# An antibody at the C-terminal domain of DnaA

The starting design is an antibody Fv, made of a heavy chain (HC) and a light chain (LC), that sits against a mostly helical surface. Its target is a protein from Desulfosarcina ovata containing the C-terminal domain of the chromosomal replication initiator DnaA.

Target: MSTNTRELYTFERMIEQVSEHFGISIANILFPGKHPQRVKARSVAAYLAVKRLGMDGTTVGRRMGVGQSTISRAVTREEKIMRELDISFP

Starting design: VH: EVQLVQSGAEVKKPGASVKVSCKASGYTFTRDWMHWVRQAPGQGLEWIGGIFLKSGNAKYRRKFQGRVTMTADTSTSTVYMELSSLRSEDTAVYYCTRNLMSDIGRGLAYWGQGTLVTVSS VL: DVQVTQSPSSLSASVGDRVTITCRSSQSNKLLRAFIYFSWYLHKPGKAPQLLIYGNSNRASGVPDRFSGSGSGTDFTLTISSLQPEDFATYYCLQDFLNRFTFGQGTKVEIK

Folding the sequences together gives this model.
């Protein structure tokens, strides 16, 4: 089984959990949008994909419809907040 | 168009349990939170907990942890709140309520009609 | 659990007065405050609460523009710019932290 297949399965589970905690649809996490809570949810999802799931930024960017630099900035921005959140994520 | 209809008033003795239902209509019962809020006589509004309808995962106010259970039946679009070990201070009107789903914040826009639960000896 | 302190507990006012009600969150972690949103409700006896403001400052549909919400961090305010006869009610703020809620204790607005 390739690393990409395992990352895809785990990625989908992570997105479902972000959707639940934020109370927004999976589509609003996977696709770009302007609204602050949607932007925050996507930023958290990008962080979890890179830091918890070990995905590279290019792969995450492709799945979320943004460039690698956008993912890198999200990971940097959310690092401190994610250490402070008292919520179980995968 | 969203409508929440709750079960009728209940009279219970101390130590008993009560199960209140809330049936949703005019909305697809999927990725959404349903919350329960009560108001005892002469008191303010108090959040009890909420349940995410698709997963059945619940969050409870710490005060109610261990006495409250929330469940959802997606086939009937109904959520339930069961409160056990009832005391007289649990006498209140119980509301089910649903968030206004918005990317810029959430507000409890949809409310059931309320269910009076009276606990008396 | 995070507490929400609402003030005042009650006030007396005349039609036409400007009314200000405040809520403060006890959330001490500055980073977690980014996940806090407030909403405001009007509540009259025998009726379900009515949403006035959500997302700190957004008026709900059908709510008159004399109602406004403001604030950030831990301090949030509901303002009624010119009180009307139908506005005499009890008002509640609600803190939302990732679908975990805390109500303020309420503010009863009475006619002077």
């Amino acid at each position: 089984m390739s690393t990409n297949t395992r990352e895809l399965y785990t990625f989908e589970r992570m997105i479902e959990q972000v959707s639940e905690h934020f109370g927004i649809s999976i589509a609003n996490i996977l696709f770009p949008g302007k609204h602050p809570q949607r932007v925050k949810a996507r930023s958290v999802a990008a962080y979890l994909a890179v830091k918890r799931l070990g995905m590279d930024g290019t792969t995450v960017g492709r799945r979320m419809g943004v460039g690698q630099s956008t993912i890198s900035r999200a990971v940097t921005r959310e690092e401190k907040i994610m250490r402070e959140l008292d919520i179980s994520f995968p | 168009e969203v409508q929440l209809v709750q079960s009728g008033a209940e009279v219970k003795k101390p130590g008993a349990s009560v199960k209140v239902s809330c049936k949703a209509s005019g909305y697809t019962f999927t990725r959404d939170w349903m919350h329960w809020v009560r108001q005892a006589p002469g008191q303010g509004l108090e959040w009890i907990g909420g349940i995410f309808l698709k997963s059945g995962n619940a969050k409870y106010r710490r005060k109610f942890q261990g006495r409250v259970t929330m469940t959802a039946d997606t086939s009937t679009s109904t959520v339930y709140m069961e409160l056990s070990s009832l005391r007289s201070e649990d006498t209140a009107v119980y509301y089910c309520t649903r968030n206004l789903m918005s990317d810029i914040g959430r507000g409890l826009a949809y409310w059931g009609q309320g269910t009076l639960v009276t606990v008396s000896s | 659990d995070v507490q929400v302190t609402q003030s005042p507990s009650s006030l007396s006012a005349s039609v036409g007065d400007r009314v200000t009600i405040t809520c403060r969150s006890s959330q001490s972690n500055k980073l977690l405050r980014a996940f806090i949103y407030f909403s405001w409700y009007l509540h009259k006896p025998g009726k379900a609460p009515q949403l006035l403001i959500y997302g700190n400052s957004n008026r709900a549909s059908g709510v008159p523009d004399r109602f406004s919400g403001s604030g950030s961090g831990t301090d949030f305010t509901l303002t009624i710019s010119s009180l009307q006869p139908e506005d005499f009610a009890t008002y509640y703020c609600l803190q939302d932290f990732l679908n975990r809620f805390t109500f303020g204790q309420g503010t009863k607005v009475e006619i002077k």

None of these binders has been made or tested, so all structures and binding effects are predictions. Numbering is sequential along each chain, with no antibody scheme applied. Binder residues are marked HC or LC, and the rest belong to the target.

HC Trp33, Phe52, Ser55 and Asn57 gather around target Glu20, while HC CDR3 reaches Phe22, Gly23 and His35. LC Leu31, Leu32, Phe35 and Leu98 cover a hydrophobic patch that includes target Phe22, Ile81, Leu85 and Ile87. This design is the running best until a variant beats it.

## Around the target's Glu20 and Glu84

Q: HC Arg106 hydrogen-bonds to the Phe22 backbone, and LC Asn29 to Glu84. Suppose we change HC arginine 106 to lysine and LC asparagine 29 to tyrosine. What happens to binding?

A: It probably weakens. No reliable structure emerges, but the replacements may lack the geometry for those bonds.

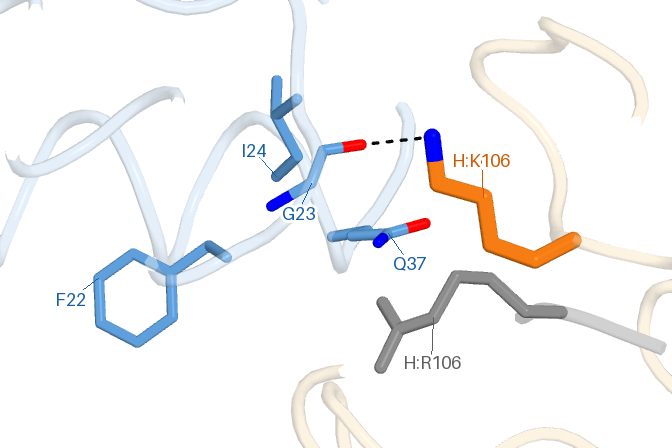
HC arginine 106 to lysine near Phe22 and Gly23, with the old side chain gray, the new one orange and target residues blue. In every panel, a dashed line is a polar contact in that particular model; only those that persist from model to model count as bonds in the text.

Q: HC Arg31 grazes Glu16, Ser19 and Ile26, and HC Met101 rests on Gly23. Is my colleague right that HC arginine 31 to lysine with HC methionine 101 to leucine weakens binding?

A: Yes, the prediction agrees. The pose is uncertain, though branched leucine may fit against glycine less easily than flexible methionine.

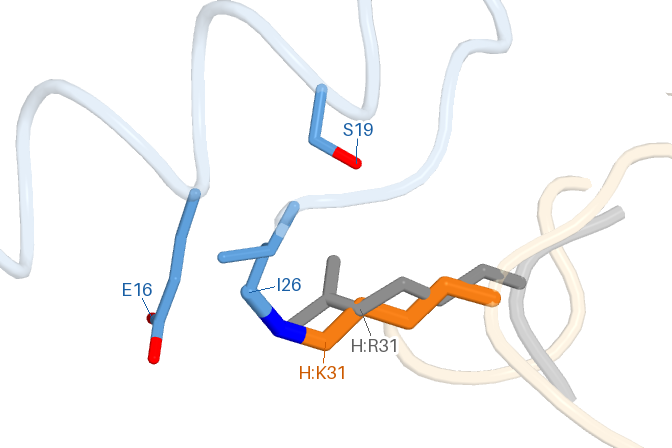
HC arginine 31 to lysine beside target Glu16, Ser19 and Ile26.

Q: HC Ser55 hydrogen-bonds to Glu20, and LC Leu32 lies against Glu84 and Leu85. Is a variant with HC serine 55 to alanine and LC leucine 32 to valine worse than the running best?

A: Yes, it is predicted to be worse. Its contacts are unclear, but losing a hydroxyl or shortening a hydrophobic side chain could each cost something.

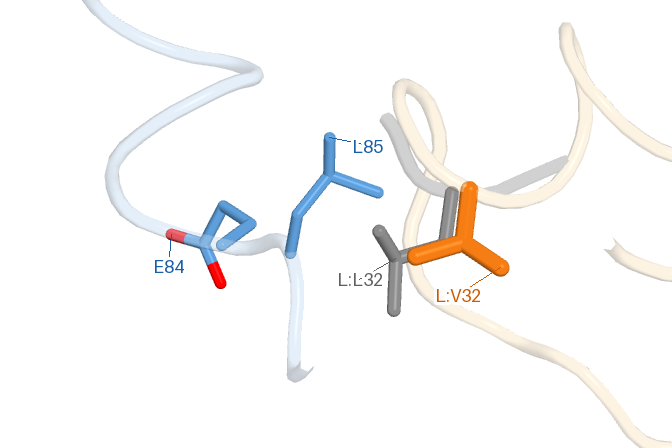
LC leucine 32 to valine, overlaid on the earlier pose near target Glu84 and Leu85.

## LC CDR1 and CDR3

Q: LC Leu31 touches Lys80 and Ile81, LC Asn99 skims Glu20 through Gly23, and LC Arg100 has no lasting contact. What if we change LC leucine 31 to lysine, asparagine 99 to glutamine and arginine 100 to lysine?

A: Binding likely improves greatly, and this becomes the running best. LC Lys100 forms a salt bridge with Asp86, LC Lys31 keeps the Ile81 contact, and LC Gln99 still only skims the target. Elsewhere, HC Arg31 settles against Glu16 and bonds to its backbone. The salt bridge plausibly helps, but the three effects cannot be separated.

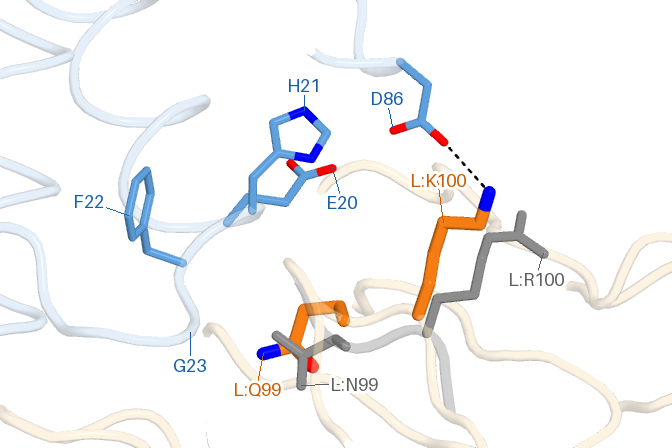
LC asparagine 99 to glutamine and arginine 100 to lysine, with target Glu20 through Gly23 and Asp86.

Q: LC Ala34 brushes Lys40, and LC Leu98 nestles against Phe22, Leu85 and Ile87. My colleague expects poorer binding from LC alanine 34 to valine with LC leucine 98 to proline. Do you agree?

A: Yes, predicted binding is far poorer, with no dependable pose. Proline may give up hydrophobic contact and bend the loop, and valine could add crowding.

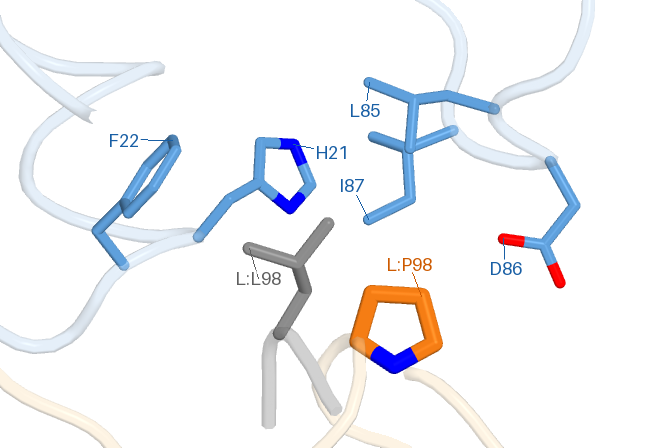
LC leucine 98 to proline, overlaid on the earlier pose near target Phe22, Leu85 and Ile87.

## The loops facing Glu20, His21 and His35

Q: HC Phe52 leans on Glu20, HC Asn57 hydrogen-bonds to it, and LC Tyr37 lies against Gln37 and bonds to its backbone. Is binding worse with HC phenylalanine 52 to tyrosine, HC asparagine 57 to phenylalanine and LC tyrosine 37 to glycine?

A: Yes, it is computed to be far worse. The complex cannot be placed reliably, but extra bulk and a missing hydrogen-bond donor near Glu20 may contribute.

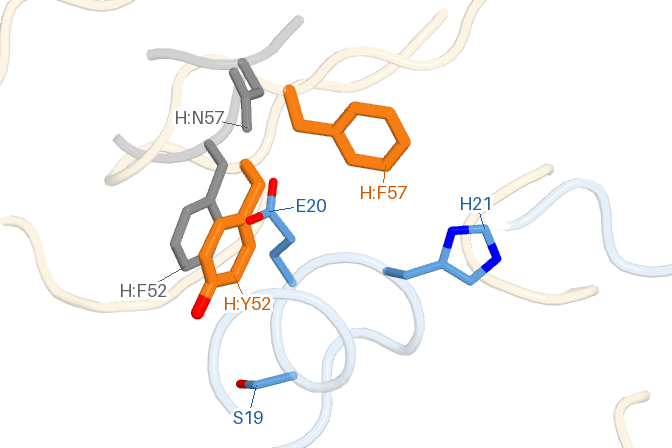
HC phenylalanine 52 to tyrosine and asparagine 57 to phenylalanine beside target Ser19, Glu20 and His21.

Q: Suppose the only substitution is HC phenylalanine 52 to asparagine, removing the ring that leans on Glu20. What happens?

A: Binding probably weakens sharply, and no clear pose remains. Although glutamate is charged, its stem is hydrocarbon, which a broad ring may cover better than a small amide.

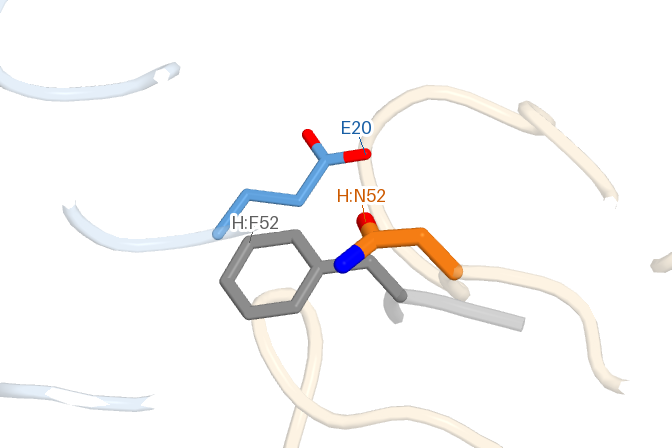
HC phenylalanine 52 to asparagine beside target Glu20.

Q: HC Lys59 hydrogen-bonds to His21, and HC Met101 now lies across Ser19, Gly23 and Ile24. Does HC lysine 59 to valine with HC methionine 101 to tryptophan weaken binding, as my colleague thinks?

A: Yes, the predicted loss is large. HC Trp101 bonds to the Ser19 and Glu20 backbones and touches Glu20, Gly23 and Ile24, but HC Val59 hardly reaches His21. The pose shifts, and HC Arg31 loses Glu16 and Ile26. The new bonds apparently cannot repay that disruption.

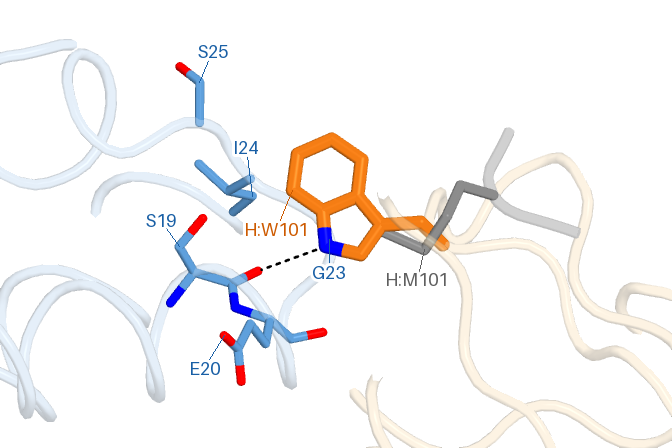
HC methionine 101 to tryptophan near target Ser19, Glu20, Gly23 and Ile24, with the old binder overlaid on the new pose.

Q: LC Gln99 only skims Glu20 through Gly23. Is LC glutamine 99 to leucine worse than the running best?

A: Yes, it is predicted to be far worse. Leucine skims the same residues, but three contacts disappear: HC Lys59 with His21, LC Phe35 with Val44, and LC Leu98 with Ile87. HC Asp103 does gain contact with His35 and a salt bridge to Arg38. The effect seems indirect, perhaps because a polar side chain here helps position its neighbours.

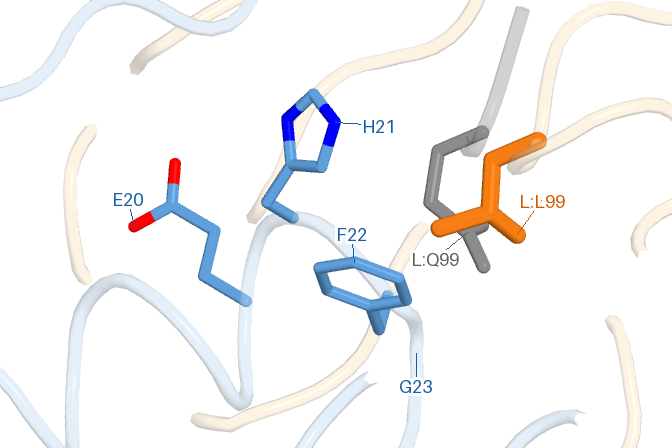
LC glutamine 99 to leucine beside target Glu20 through Gly23.

Q: HC Phe52 covers Glu20, and HC Ile104 meets His35. What if we change HC phenylalanine 52 to arginine and isoleucine 104 to leucine?

A: Binding likely falls steeply, and the pose is unresolved. A charge opposite to Glu20 may be no substitute for the ring, though the reshaped side chain at His35 could also matter.

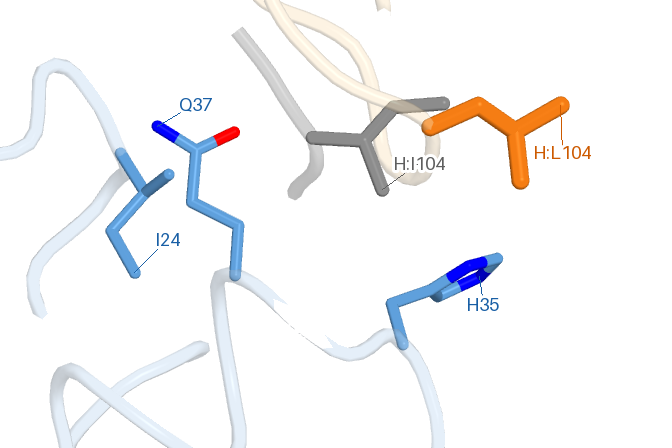
HC isoleucine 104 to leucine, overlaid on the earlier pose near target Ile24, His35 and Gln37.

## Gln37 and the hydrophobic patch

Q: HC Lys59 bonds to His21, and LC Tyr37 to the Gln37 backbone. Is my colleague right to expect weaker binding from HC lysine 59 to proline with LC tyrosine 37 to phenylalanine?

A: Yes, modelled binding is weaker. Both bonds vanish, although LC Phe37 touches Pro36 and Gln37. HC Arg31 trades its backbone bond for a salt bridge with Glu16, HC Lys54 also pairs with Glu16, and LC Leu98 reaches His21. Losing the His21 bond, or constraining the backbone with proline, may outweigh these gains.

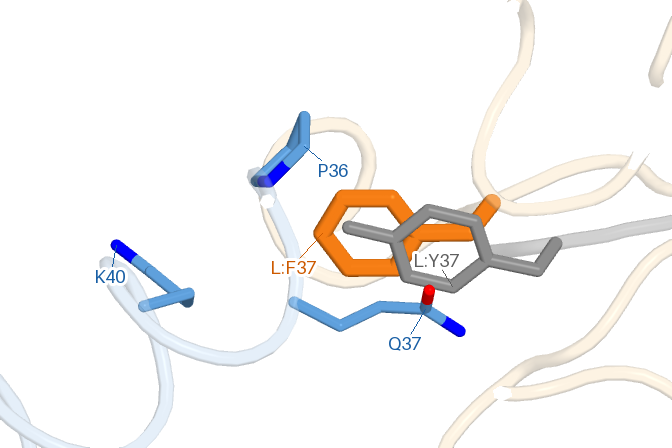
LC tyrosine 37 to phenylalanine beside target Pro36, Gln37 and Lys40.

Q: HC Ser55 bonds to Glu20, HC Ile104 meets His35, and LC Phe35 sits among Phe22, Lys40, Val44, Ile81 and Leu85. Is binding worse with HC serine 55 to arginine, HC isoleucine 104 to leucine and LC phenylalanine 35 to valine?

A: Yes, it is expected to be much worse. There is no trustworthy structure, but valine may underfill the pocket while arginine crowds Glu20.

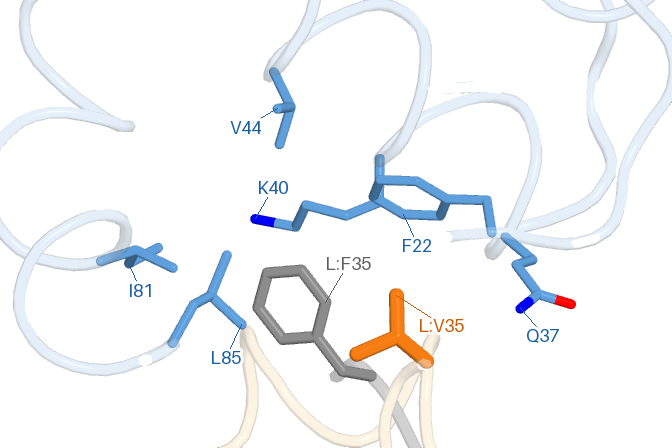
LC phenylalanine 35 to valine among target Phe22, Lys40, Val44, Ile81 and Leu85.

Q: HC Ser102 shares a backbone-to-backbone bond with Ser25, LC Leu32 touches Ile81 and Leu85, and LC Phe35 fills its pocket. Suppose we change HC serine 102 to isoleucine, LC leucine 32 to valine and LC phenylalanine 35 to glutamate. What follows?

A: Binding probably weakens greatly. In a shifted pose, LC Glu35 moves to Pro36 and Gln37, LC Val32 keeps only Leu85, and HC Ile102 touches Ser25 and bonds through its backbone to Asn28. Hydrogen bonds to His21, Glu84 and the Glu16 backbone are lost, while a Glu16 salt bridge and a His35 contact appear. The cost of burying a charge may drive glutamate from the pocket.

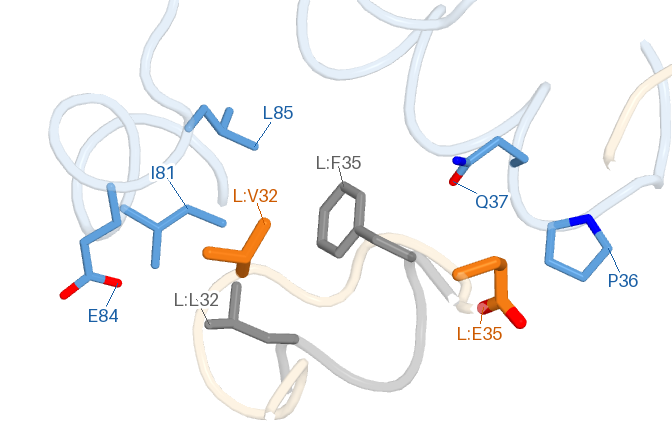
LC phenylalanine 35 to glutamate and leucine 32 to valine near target Pro36, Gln37, Ile81 and Leu85, with the old binder overlaid on the new pose.

## HC CDR3 and LC CDR1

Q: HC Leu100 grazes Gly23, and LC Lys31 rests on Ile81. My colleague thinks HC leucine 100 to proline with LC lysine 31 to leucine weakens binding. Is that so?

A: No, predicted binding is stronger, making this the running best. The restored LC Leu31 touches both Lys80 and Ile81, HC Pro100 still grazes Gly23, and HC Arg31 loses its Glu16 backbone bond. Better hydrophobic packing, a stiffer HC loop or both could be responsible.

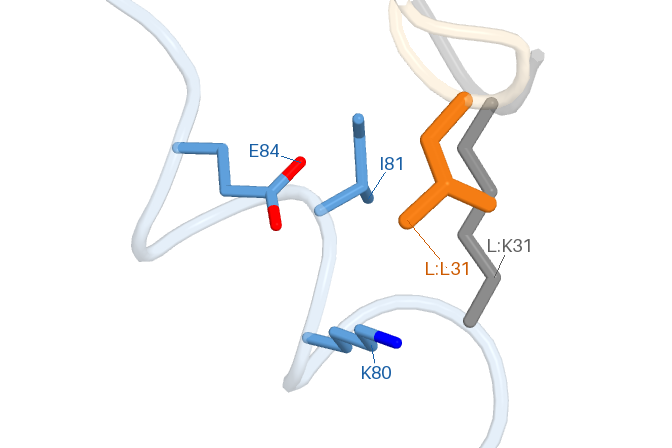
LC lysine 31 to leucine beside target Lys80, Ile81 and Glu84.

Q: LC Phe35 still contacts Phe22, Lys40, Val44, Ile81 and Leu85. Is LC phenylalanine 35 to tyrosine worse than the running best?

A: No, they are predicted to be comparable, and phenylalanine stays. Tyrosine adds a hydrogen bond to Glu78 but loses Ile81. The bond may only offset the cost of fitting a hydroxyl into the pocket.

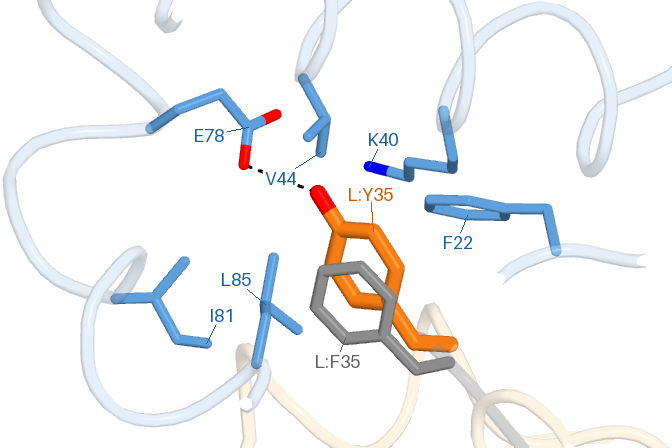
LC phenylalanine 35 to tyrosine among target Phe22, Val44, Glu78 and Ile81.

Q: HC Asp103 lightly touches Ile24, Asn28 and Arg38. What if HC aspartate 103 to serine accompanies LC phenylalanine 35 to tyrosine?

A: Binding probably weakens. HC Ser103 keeps those light contacts, and LC Tyr35 bonds to Glu78 but loses Val44. LC Ala34 and Tyr37 gain bonds to Lys40, with the latter releasing the Gln37 backbone. Since the tyrosine substitution alone changes little, serine is the likely cause, perhaps because it removes a negative charge near Arg38.

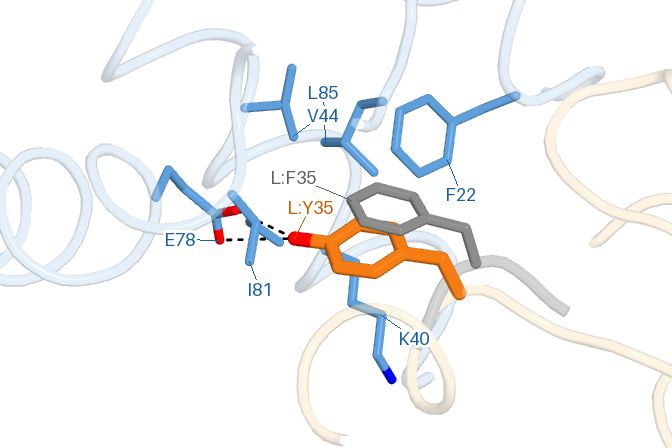
LC phenylalanine 35 to tyrosine among target Lys40, Val44, Glu78 and Leu85.

Q: LC Tyr37 lies against Gln37 and bonds to its backbone. Is it true, as my colleague thinks, that LC tyrosine 37 to threonine gives poorer binding?

A: No, it is predicted to bind more strongly and becomes the running best. Threonine still touches Gln37 but lacks the hydrogen bond, so the contacts do not explain the gain. A smaller side chain may simply fit more easily.

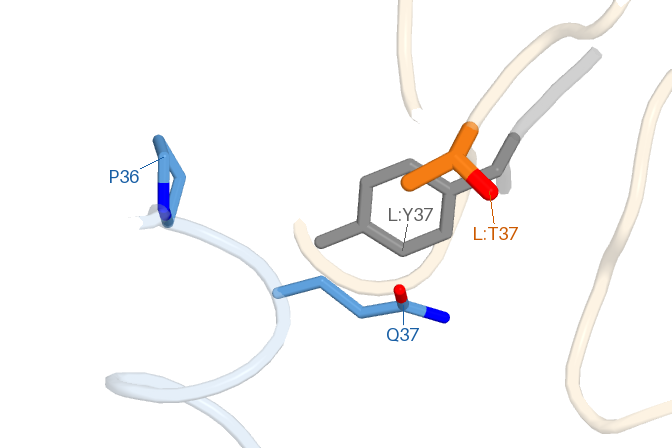
LC tyrosine 37 to threonine beside target Pro36 and Gln37.

## The whole interface

This variant is the overall best, with predicted binding far stronger than at the start. It carries HC leucine 100 to proline, LC tyrosine 37 to threonine, LC asparagine 99 to glutamine and LC arginine 100 to lysine.

Final design: VH: EVQLVQSGAEVKKPGASVKVSCKASGYTFTRDWMHWVRQAPGQGLEWIGGIFLKSGNAKYRRKFQGRVTMTADTSTSTVYMELSSLRSEDTAVYYCTRNPMSDIGRGLAYWGQGTLVTVSS VL: DVQVTQSPSSLSASVGDRVTITCRSSQSNKLLRAFITFSWYLHKPGKAPQLLIYGNSNRASGVPDRFSGSGSGTDFTLTISSLQPEDFATYYCLQDFLQKFTFGQGTKVEIK

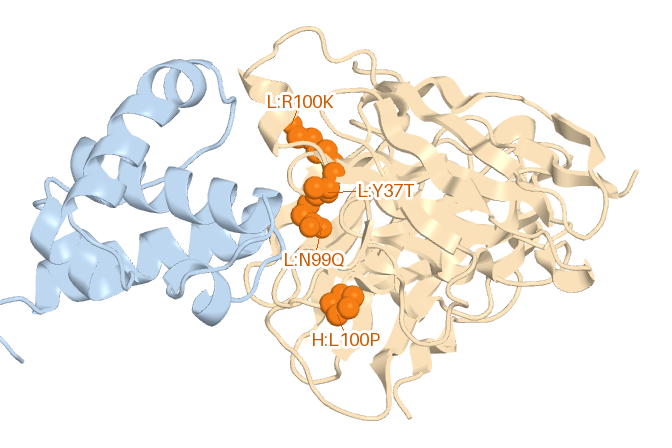
The final complex, with the target pale blue, the binder pale orange and side chains that differ from the start as orange spheres.

Around target Glu20, the predictions favor a ring at HC Phe52, accompanied by hydrogen bonds from HC Trp33, Ser55 and Asn57. Nearby, they favor keeping HC Lys59 for His21, flexible HC Met101 across Gly23, and acidic HC Asp103 near Arg38.

On the hydrophobic patch, they favor leucines at LC 31, 32 and 98 and an aromatic ring at LC 35. Compact LC Thr37 suits Gln37, and polar LC Gln99 matters despite its light contact. LC Lys100 and HC Pro100 belong to favored combinations, though neither is assessed alone.

The clearest things to avoid are asparagine at HC 52 and leucine at LC 99. Combined substitutions also argue, less directly, against a small or charged residue at LC 35, proline at LC 98, and added bulk around Glu20 or Gly23.